# Fitting antibody loops to a plasmid stabilization protein

The surface covered by this binder is mostly helical, with hydrophobic side chains set among charged ones. It belongs to a plasmid stabilization protein from Planctomycetia, possibly one domain of a longer chain.

Target sequence: MNGRISKRRAAERDLVDVFHYYLSKKTLKTARGFLTQAEATFERLAKMPSLGTRYHLPGRDDVEVRYMPISRFRMYIVFYRPATDGVEILRVIHGARDIESLAGLHPG

Starting antibody Fv, heavy and light variable domains: VH: EVQLVESGGGLVQPGGSLRLSCAASGFTSLFVFFHWVRQAPGKGLEWVAYIFPRKQSPSYADSVKGRFTISADTSKNTAYLQMNSLRAEDTAVYYCARENIPFSNGVSEFYWGQGTLVTVSS VL: DIQMTQSPSSLSASVGDRVTITCRASQSIEKYLAWYQQKPGKAPKLLIYSASSLQSGVPSRFSGSRSGTDFTLTISSLQPEDFATYYCQQDYSLPWTFGQGTKVEIK

Predicted structure:
């Protein structure tokens, strides 16, 4: 059974922004390739939610957030949490950014 | 139902200005671009500009850079093309097109308006 | 900029004929080519995307193929409503560029 993939609005905005970045710098091929690889990565995580590395949120030991690089676009990191029947994609962000200051990593 | 309605075409003298509008309805996707494509009488299609409304990020064909400005008002779901320093070779039907891109595969869906005629003549 | 060269510029055909239109890209665009049909006074209508994928609602007599930088639109049995001008367009990179068009006329 393939698990369910849900994306928070912030993750959708991240994906759109990265697509536009590649369109402006490269070709439609590269921009489309990013979306394809991101979705493939999400599908792997939905099948095995524990596959990514646990990300410790300061002060929130009660919350399981995990991360994994996007295949072939490994500077971009998927942040997600396991859900009952799959995964919830929280953010997709460039690995050089200050991750702890980013909004949208906290559940609810 | 998806609809695009262009307006603002007309007759203008060389060196003049004109502003085109493209009002869109029936779109639900976050992944949307507005494009302008023109067609001179009896000629083929020529891409003019696009805008990514989320970032207000435009791109232009070399033939119009510095003279045309594309913009978008997301609250009105409308794109605009401000055309300045018009030349006879800008005479064309101007089509608005909206590109909808699914997250899963990135293969674009294009929706076209009916076109609006711009005539640049003395 | 990527130039798209269409041939022929026009052709005459009868209902029932097999019609082939070709488009050559000036460099590799992989599969990122679309085919449009345009009738007088109307906006272009998408027929084929990604070189060979049929747009929803388009009759199966339309097909597209690719060999390297050469692309082909085929109409297997021409119908009266198919008399129009056809354009190829690359969507590999900006600026988008179109072929100059092929007018298909009744013989």
């Amino acid at each position: 059974m393939n698990g369910r993939i849900s994306k928070r609005r912030a993750a959708e905005r991240d994906l759109v922004d990265v697509f536009h970045y590649y369109l402006s710098k490269k070709t439609l091929k590269t921009a489309r390739g990013f979306l394809t690889q991101a979705e493939a990565t999400f599908e792997r995580l939905a099948k095995m939610p524990s596959l990514g590395t646990r990300y410790h949120l300061p002060g929130r030991d009660d919350v399981e957030v995990r991360y994994m690089p996007i295949s072939r676009f490994r500077m971009y990191i998927v942040f997600y949490r396991p859900a009952t029947d799959g995964v919830e994609i929280l953010r997709v962000i460039h690995g050089a950014r200050d991750i702890e200051s980013l909004a949208g990593l906290h559940p609810g | 139902e998806v609809q695009l309605v262009e307006s603002g075409g007309g007759l203008v003298q060389p060196g003049g200005s004109l502003r085109l509008s493209c009002a869109a309805s029936g779109f639900t996707s976050l992944f949307v671009f507005f494009h302008w494509v023109r067609q001179a009488p009896g000629k083929g299609l020529e891409w003019v500009a696009y805008i990514f409304p989320r970032k207000q990020s435009p791109s232009y064909a070399d033939s119009v850079k510095g003279r045309f400005t594309i913009s978008a008002d997301t609250s009105k779901n409308t794109a605009y093309l401000q055309m300045n320093s018009l030349r006879a070779e800008d005479t064309a039907v101007y089509y608005c097109a909206r590109e909808n891109i699914p997250f899963s595969n990135g293969v674009s869906e294009f929706y076209w308006g009916q076109g609006t005629l711009v005539t640049v003549s003395s | 900029d990527i130039q798209m060269t269409q041939s022929p510029s026009s052709l005459s055909a009868s209902v029932g004929d097999r019609v082939t239109i070709t488009c050559r890209a000036s460099q590799s665009i992989e599969k990122y080519l679309a085919w449009y049909q345009q009738k007088p006074g109307k906006a272009p209508k998408l027929l084929i995307y990604s070189a060979s994928s049929l747009q929803s609602g388009v009759p199966s007599r339309f097909s597209g193929s690719r060999s390297g930088t050469d692309f082909t639109l085929t109409i297997s049995s021409l119908q009266p409503e198919d008399f129009a001008t056809y354009y190829c367009q690359q969507d590999y990179s900006l600026p988008w560029t179109f072929g100059q068009g092929t007018k298909v006329e009744i013989k």

The structures and outcomes below were all computed, and none was checked by experiment. Binder residues carry H: or L: for the heavy or light chain, and target residues have no prefix. Numbering is sequential along each chain and follows no antibody scheme. Each candidate was built on the running best, initially the starting design, and compared with it.

## H:V107S

The H:V107S candidate's predicted engagement with the target remained about steady. The swap replaced a branched hydrophobic side chain in CDR-H3 with a small polar one. Neither version could be placed reliably on the target, so there were no contacts to compare, and the starting design stayed.

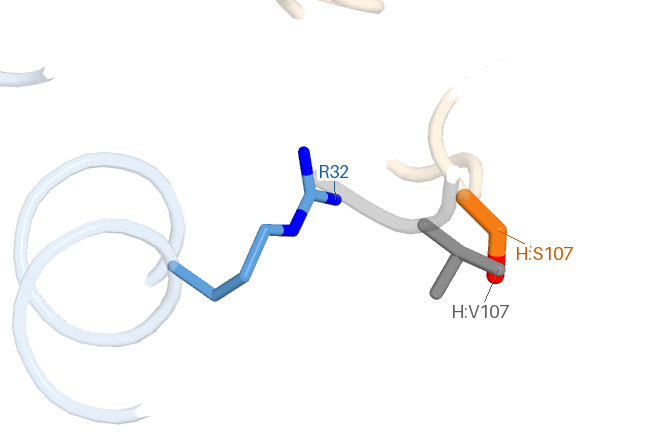
H:V107S is shown with Arg32, with the old side chain gray, the new one orange and the target blue. In every panel, a dashed line is a polar contact in that particular model; the text follows the consensus of the predictions, so the two can differ.

## H:Y50H/H:I101L

For H:Y50H/H:I101L, the computed verdict was detrimental. Histidine put a smaller ring in CDR-H2, while leucine moved a side-chain branch in CDR-H3. The binding position remained uncertain, leaving no way to blame either swap, and both were dropped.

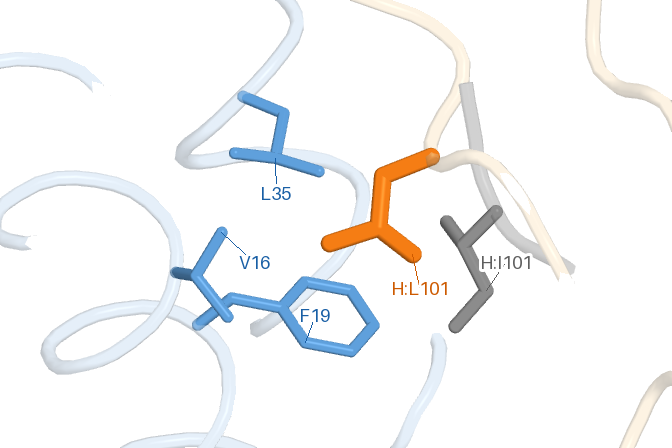
H:I101L is shown with Val16, Phe19 and Leu35.

## H:F52I/H:K55L

With H:F52I/H:K55L in the binder, predicted affinity fell. CDR-H2 gave up an aromatic ring and a positive charge for aliphatic side chains. Either loss might have mattered, but no dependable contacts showed which. The pair was discarded.

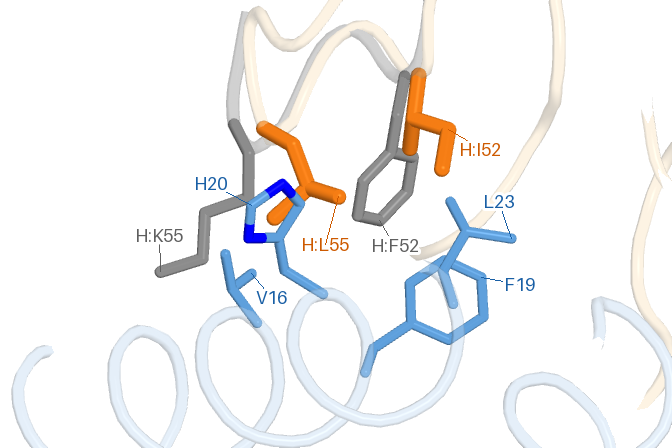
H:F52I/H:K55L is shown with Val16, Phe19, His20 and Leu23, with the old binder laid onto the new pose.

## H:F33W

The H:F33W candidate underperformed the running best in modelled binding. Tryptophan kept this CDR-H1 position aromatic but enlarged it. The extra bulk may have been hard to accommodate, though the placement was too uncertain to reveal a clash. Phenylalanine stayed.

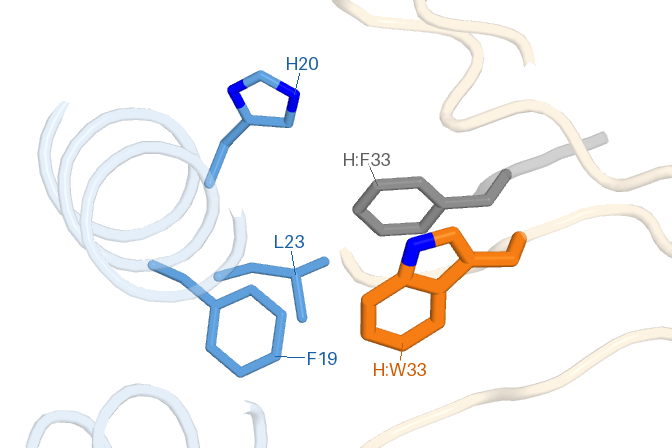
H:F33W is shown with Phe19, His20 and Leu23.

## L:Y32W

L:Y32W made no appreciable difference to predicted complex formation. This CDR-L1 swap traded tyrosine's hydroxyl-bearing ring for a broader indole. No clear binding arrangement emerged, and the swap was not kept.

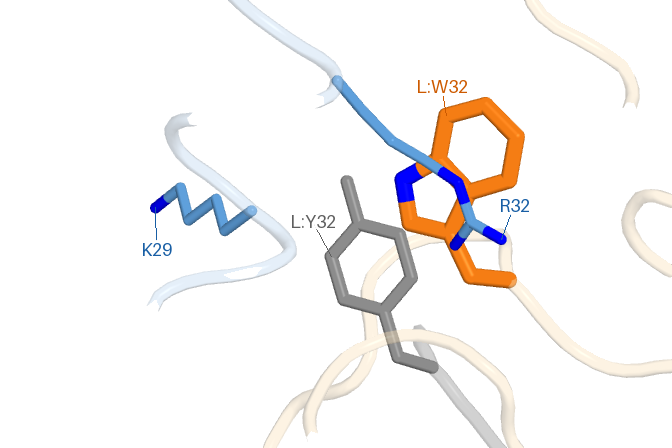
L:Y32W is shown with Lys29 and Arg32.

## H:S108N/L:E30G

Under H:S108N/L:E30G, expected engagement held roughly level. In CDR-H3, the longer amide side chain of H:Asn108 grazed Arg32. In CDR-L1, L:Gly30 removed a negative charge and made no lasting contact. The starting design offered no trustworthy contacts for comparison, and it remained the running best.

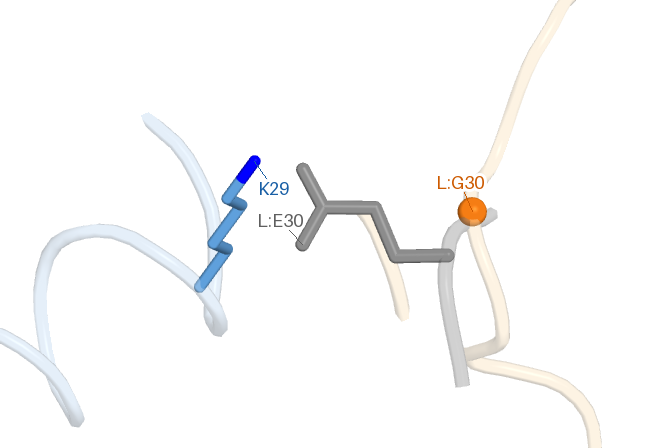
L:E30G is shown with Lys29.

## L:Y32W/L:D91S

The modelled effect of L:Y32W/L:D91S was inconsequential. The larger CDR-L1 ring now came with the loss of an acid in CDR-L3, and neither was retained. With the complex still ill defined, a tie was weak evidence that these positions were unimportant.

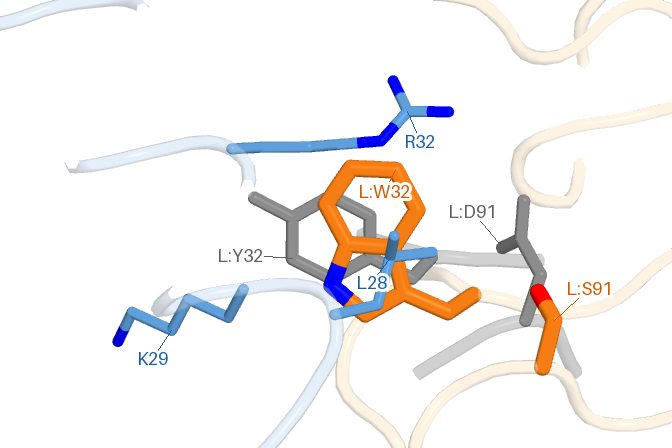
L:Y32W/L:D91S is shown with Leu28, Lys29 and Arg32.

## H:S108P

When H:S108P went into the binder, predicted affinity held about even. Proline restricts the backbone and lacks serine's hydroxyl, but this change to CDR-H3 did not settle the binder on the target. Serine stayed.

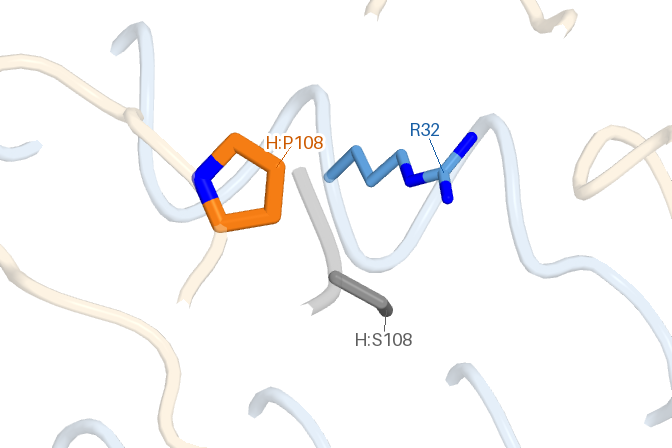
H:S108P is shown with Arg32.

## H:L30P/L:Y32F

Computed binding for H:L30P/L:Y32F trailed the running best. Proline shortened a hydrophobic side chain and constrained CDR-H1, while phenylalanine removed a hydroxyl from CDR-L1. There were no reliable contacts to explain the decline, and both swaps were set aside.

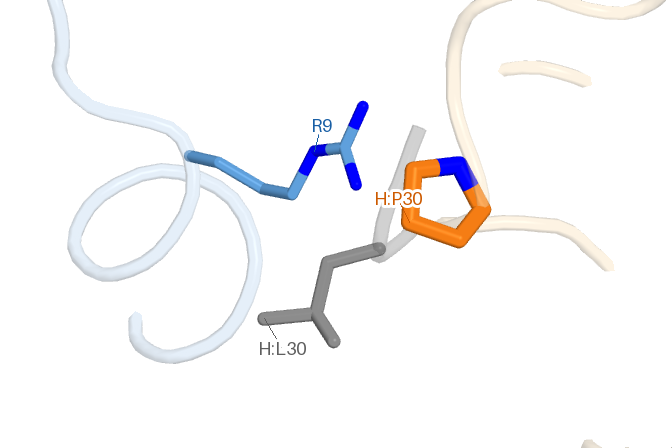
H:L30P is shown with Arg9, with the old binder laid onto the new pose.

## H:R54W/H:V107A

The predicted consequence of H:R54W/H:V107A was a loss in complex formation. A flexible cation in CDR-H2 became a bulky aromatic, and a CDR-H3 side chain shrank. The unresolved interface gave no explanation, and the starting design was kept.

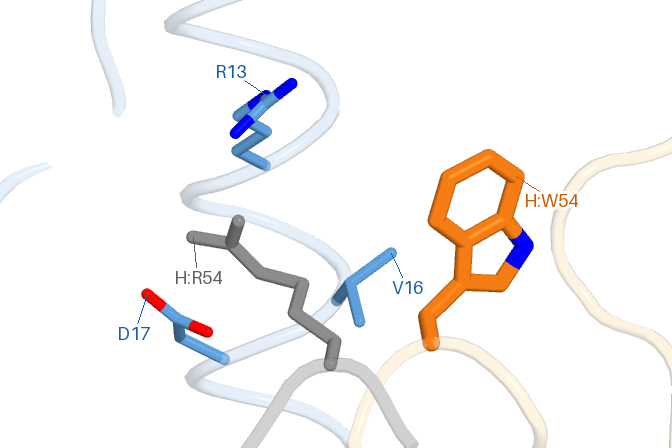
H:R54W is shown with Arg13, Val16 and Asp17.

## H:Q56G/H:S104N

With H:Q56G/H:S104N, predicted engagement strengthened. Where the earlier placement had been uncertain, H:Asn104 in CDR-H3 now made a backbone hydrogen bond to Glu39. H:Gly56 in CDR-H2 had no persistent contact with the target.

Glycine and asparagine both tolerate backbone angles that most residues avoid, so either might have helped its loop take a suitable shape. Their contributions could not be separated, and both entered the new running best.

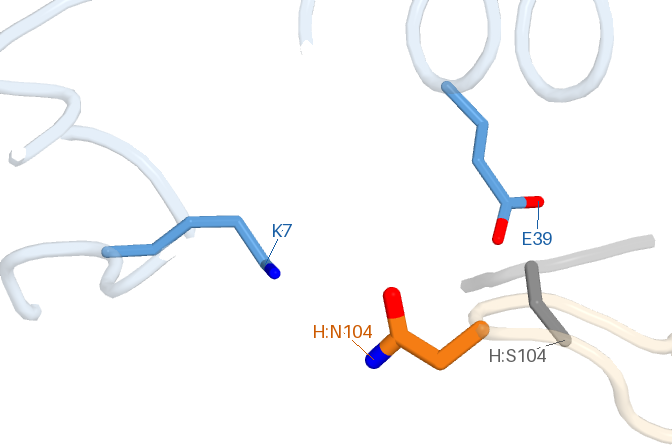
H:S104N is shown with Lys7 and Glu39.

## H:F52H/H:I101L

The computed verdict on H:F52H/H:I101L was strongly detrimental. In the running best, H:Phe52 of CDR-H2 lay against Val16, Phe19 and His20, and H:Ile101 of CDR-H3 also met Phe19. After the swaps, the binder could no longer be placed with confidence.

A smaller, more polar histidine plausibly suited this largely hydrophobic patch less well, and leucine may have fitted differently against Phe19. Each position had also been changed in an earlier losing pair, but never alone. Both swaps were rejected.

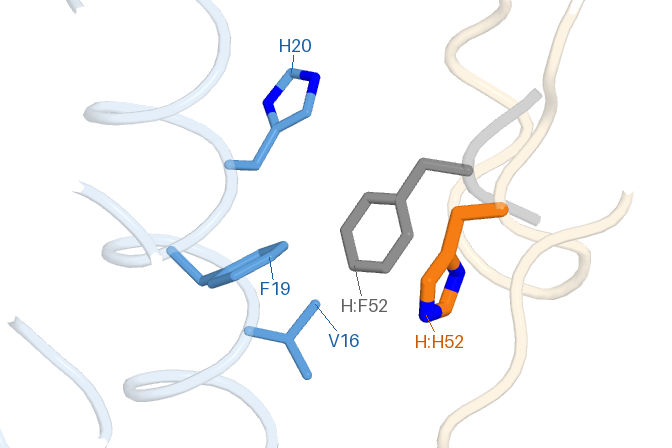
H:F52H is shown with Val16, Phe19 and His20, with the variant laid onto the earlier design's pose.

## H:F103M/L:P95S

Putting H:F103M/L:P95S into the binder raised predicted affinity sharply. In CDR-H3, H:Phe103 had rested against Lys7, Leu15 and Leu35. H:Met103 kept the leucine contacts and reached Glu39 instead of Lys7. Elsewhere, H:Phe33 lost touch with Leu23.

Flexible methionine may have settled against the leucines more easily than a rigid ring. However, L:P95S could have acted by reshaping CDR-L3, even though neither proline nor serine made sustained contact there. The gain belonged to the pair, which was carried forward.

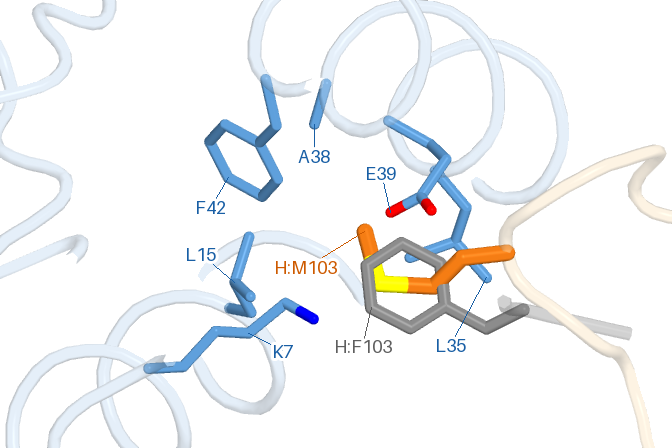
H:F103M is shown with Lys7, Leu15, Leu35, Ala38, Glu39 and Phe42.

## H:E99T/H:M103W

The H:E99T/H:M103W candidate fell short of the running best in modelled binding. Both swaps lay in CDR-H3. H:Trp103 kept methionine's partners and added Lys7, Ala38 and Phe42. H:Phe33 regained Leu23, H:Ile101 packed against Phe19, and L:Tyr92 gained a backbone hydrogen bond to Arg32.

Against that, H:Glu99 had formed a salt bridge with Arg32, whereas the short, neutral H:Thr99 made no stable contact. H:Gly106 and H:Ser108 lost their hydrogen bonds to the same arginine, and L:Glu30 stopped packing against Lys29. The broader packing apparently failed to offset this disruption, whether the lost charge or the larger ring caused it. Neither swap was kept.

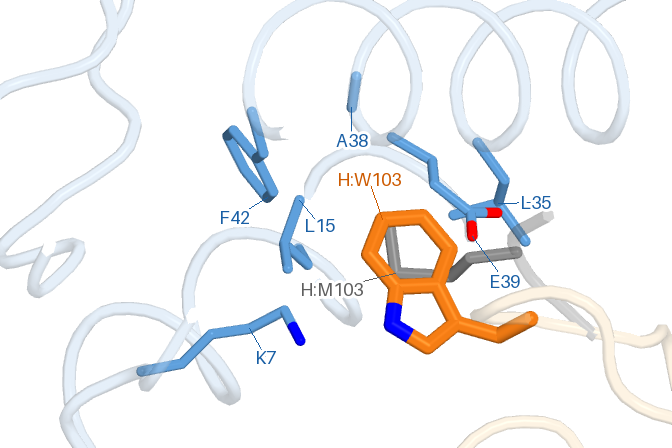
H:M103W is shown with Lys7, Leu15, Leu35, Ala38, Glu39 and Phe42.

## H:N105T

On its own, H:N105T brought a predicted gain in complex formation. Asparagine and threonine at this CDR-H3 position each only brushed Thr36. The difference appeared nearby, where the backbone of H:Met103 gained a hydrogen bond with the backbone of Thr36.

Threonine branches close to the main chain and restricts its shape, so it may have positioned the loop for that bond. The swap was kept.

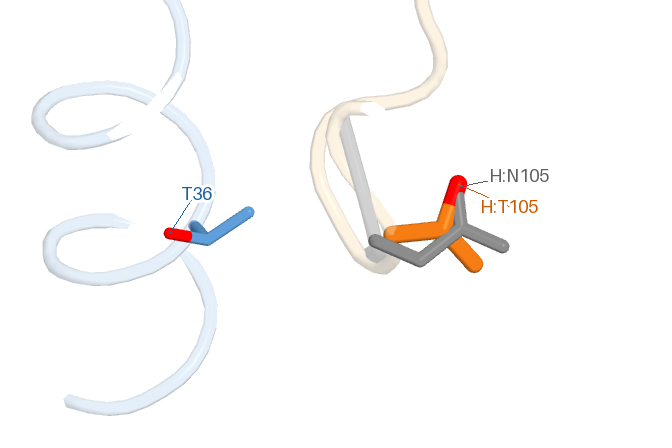
H:N105T is shown with Thr36.

## The resulting design

The best design overall combined H:Q56G/H:F103M/H:S104N/H:N105T/L:P95S. Its predicted binding was far better than that of the start, and its interface was modelled with confidence.

Final sequence: VH: EVQLVESGGGLVQPGGSLRLSCAASGFTSLFVFFHWVRQAPGKGLEWVAYIFPRKGSPSYADSVKGRFTISADTSKNTAYLQMNSLRAEDTAVYYCARENIPMNTGVSEFYWGQGTLVTVSS VL: DIQMTQSPSSLSASVGDRVTITCRASQSIEKYLAWYQQKPGKAPKLLIYSASSLQSGVPSRFSGSRSGTDFTLTISSLQPEDFATYYCQQDYSLSWTFGQGTKVEIK

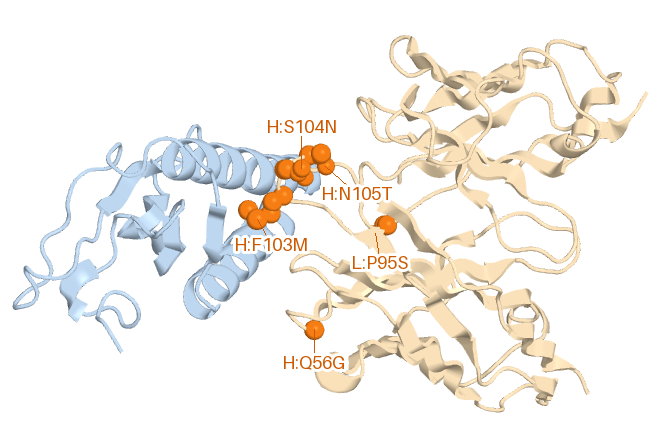
The whole final complex is shown with the target pale blue, the binder pale orange and the side chains that differ from the start as orange spheres.

## What this target wants from a binder

The predictions favored hydrophobic side chains over Leu15, Val16, Phe19 and Leu35. H:Leu30 and the rings of H:Phe31, H:Phe33 and H:Phe52 covered this patch, with flexible H:Met103 against the leucines. Nearby, H:Arg54 packed against Val16, H:Lys55 paired with Asp17, and H:Ser57 hydrogen-bonded to His20. L:Leu94 extended the hydrophobic cover to Leu23 and Leu28.

The favored design met the target's basic residues with acids and hydrogen-bond partners. Arg32 formed salt bridges with H:Glu99 and L:Asp91, hydrogen-bonded to H:Gly106 and H:Ser108, and lay against L:Tyr32. L:Glu30 paired with Lys29. Loop shape also appeared to matter, with threonine preferred at H:105 despite little direct contact.

The predictions argued against tryptophan at H:33 and, less directly because those swaps came in pairs, against replacing H:Phe52 or H:Ile101. They also disfavored trading the polar network around Arg32 for bulkier packing at H:103.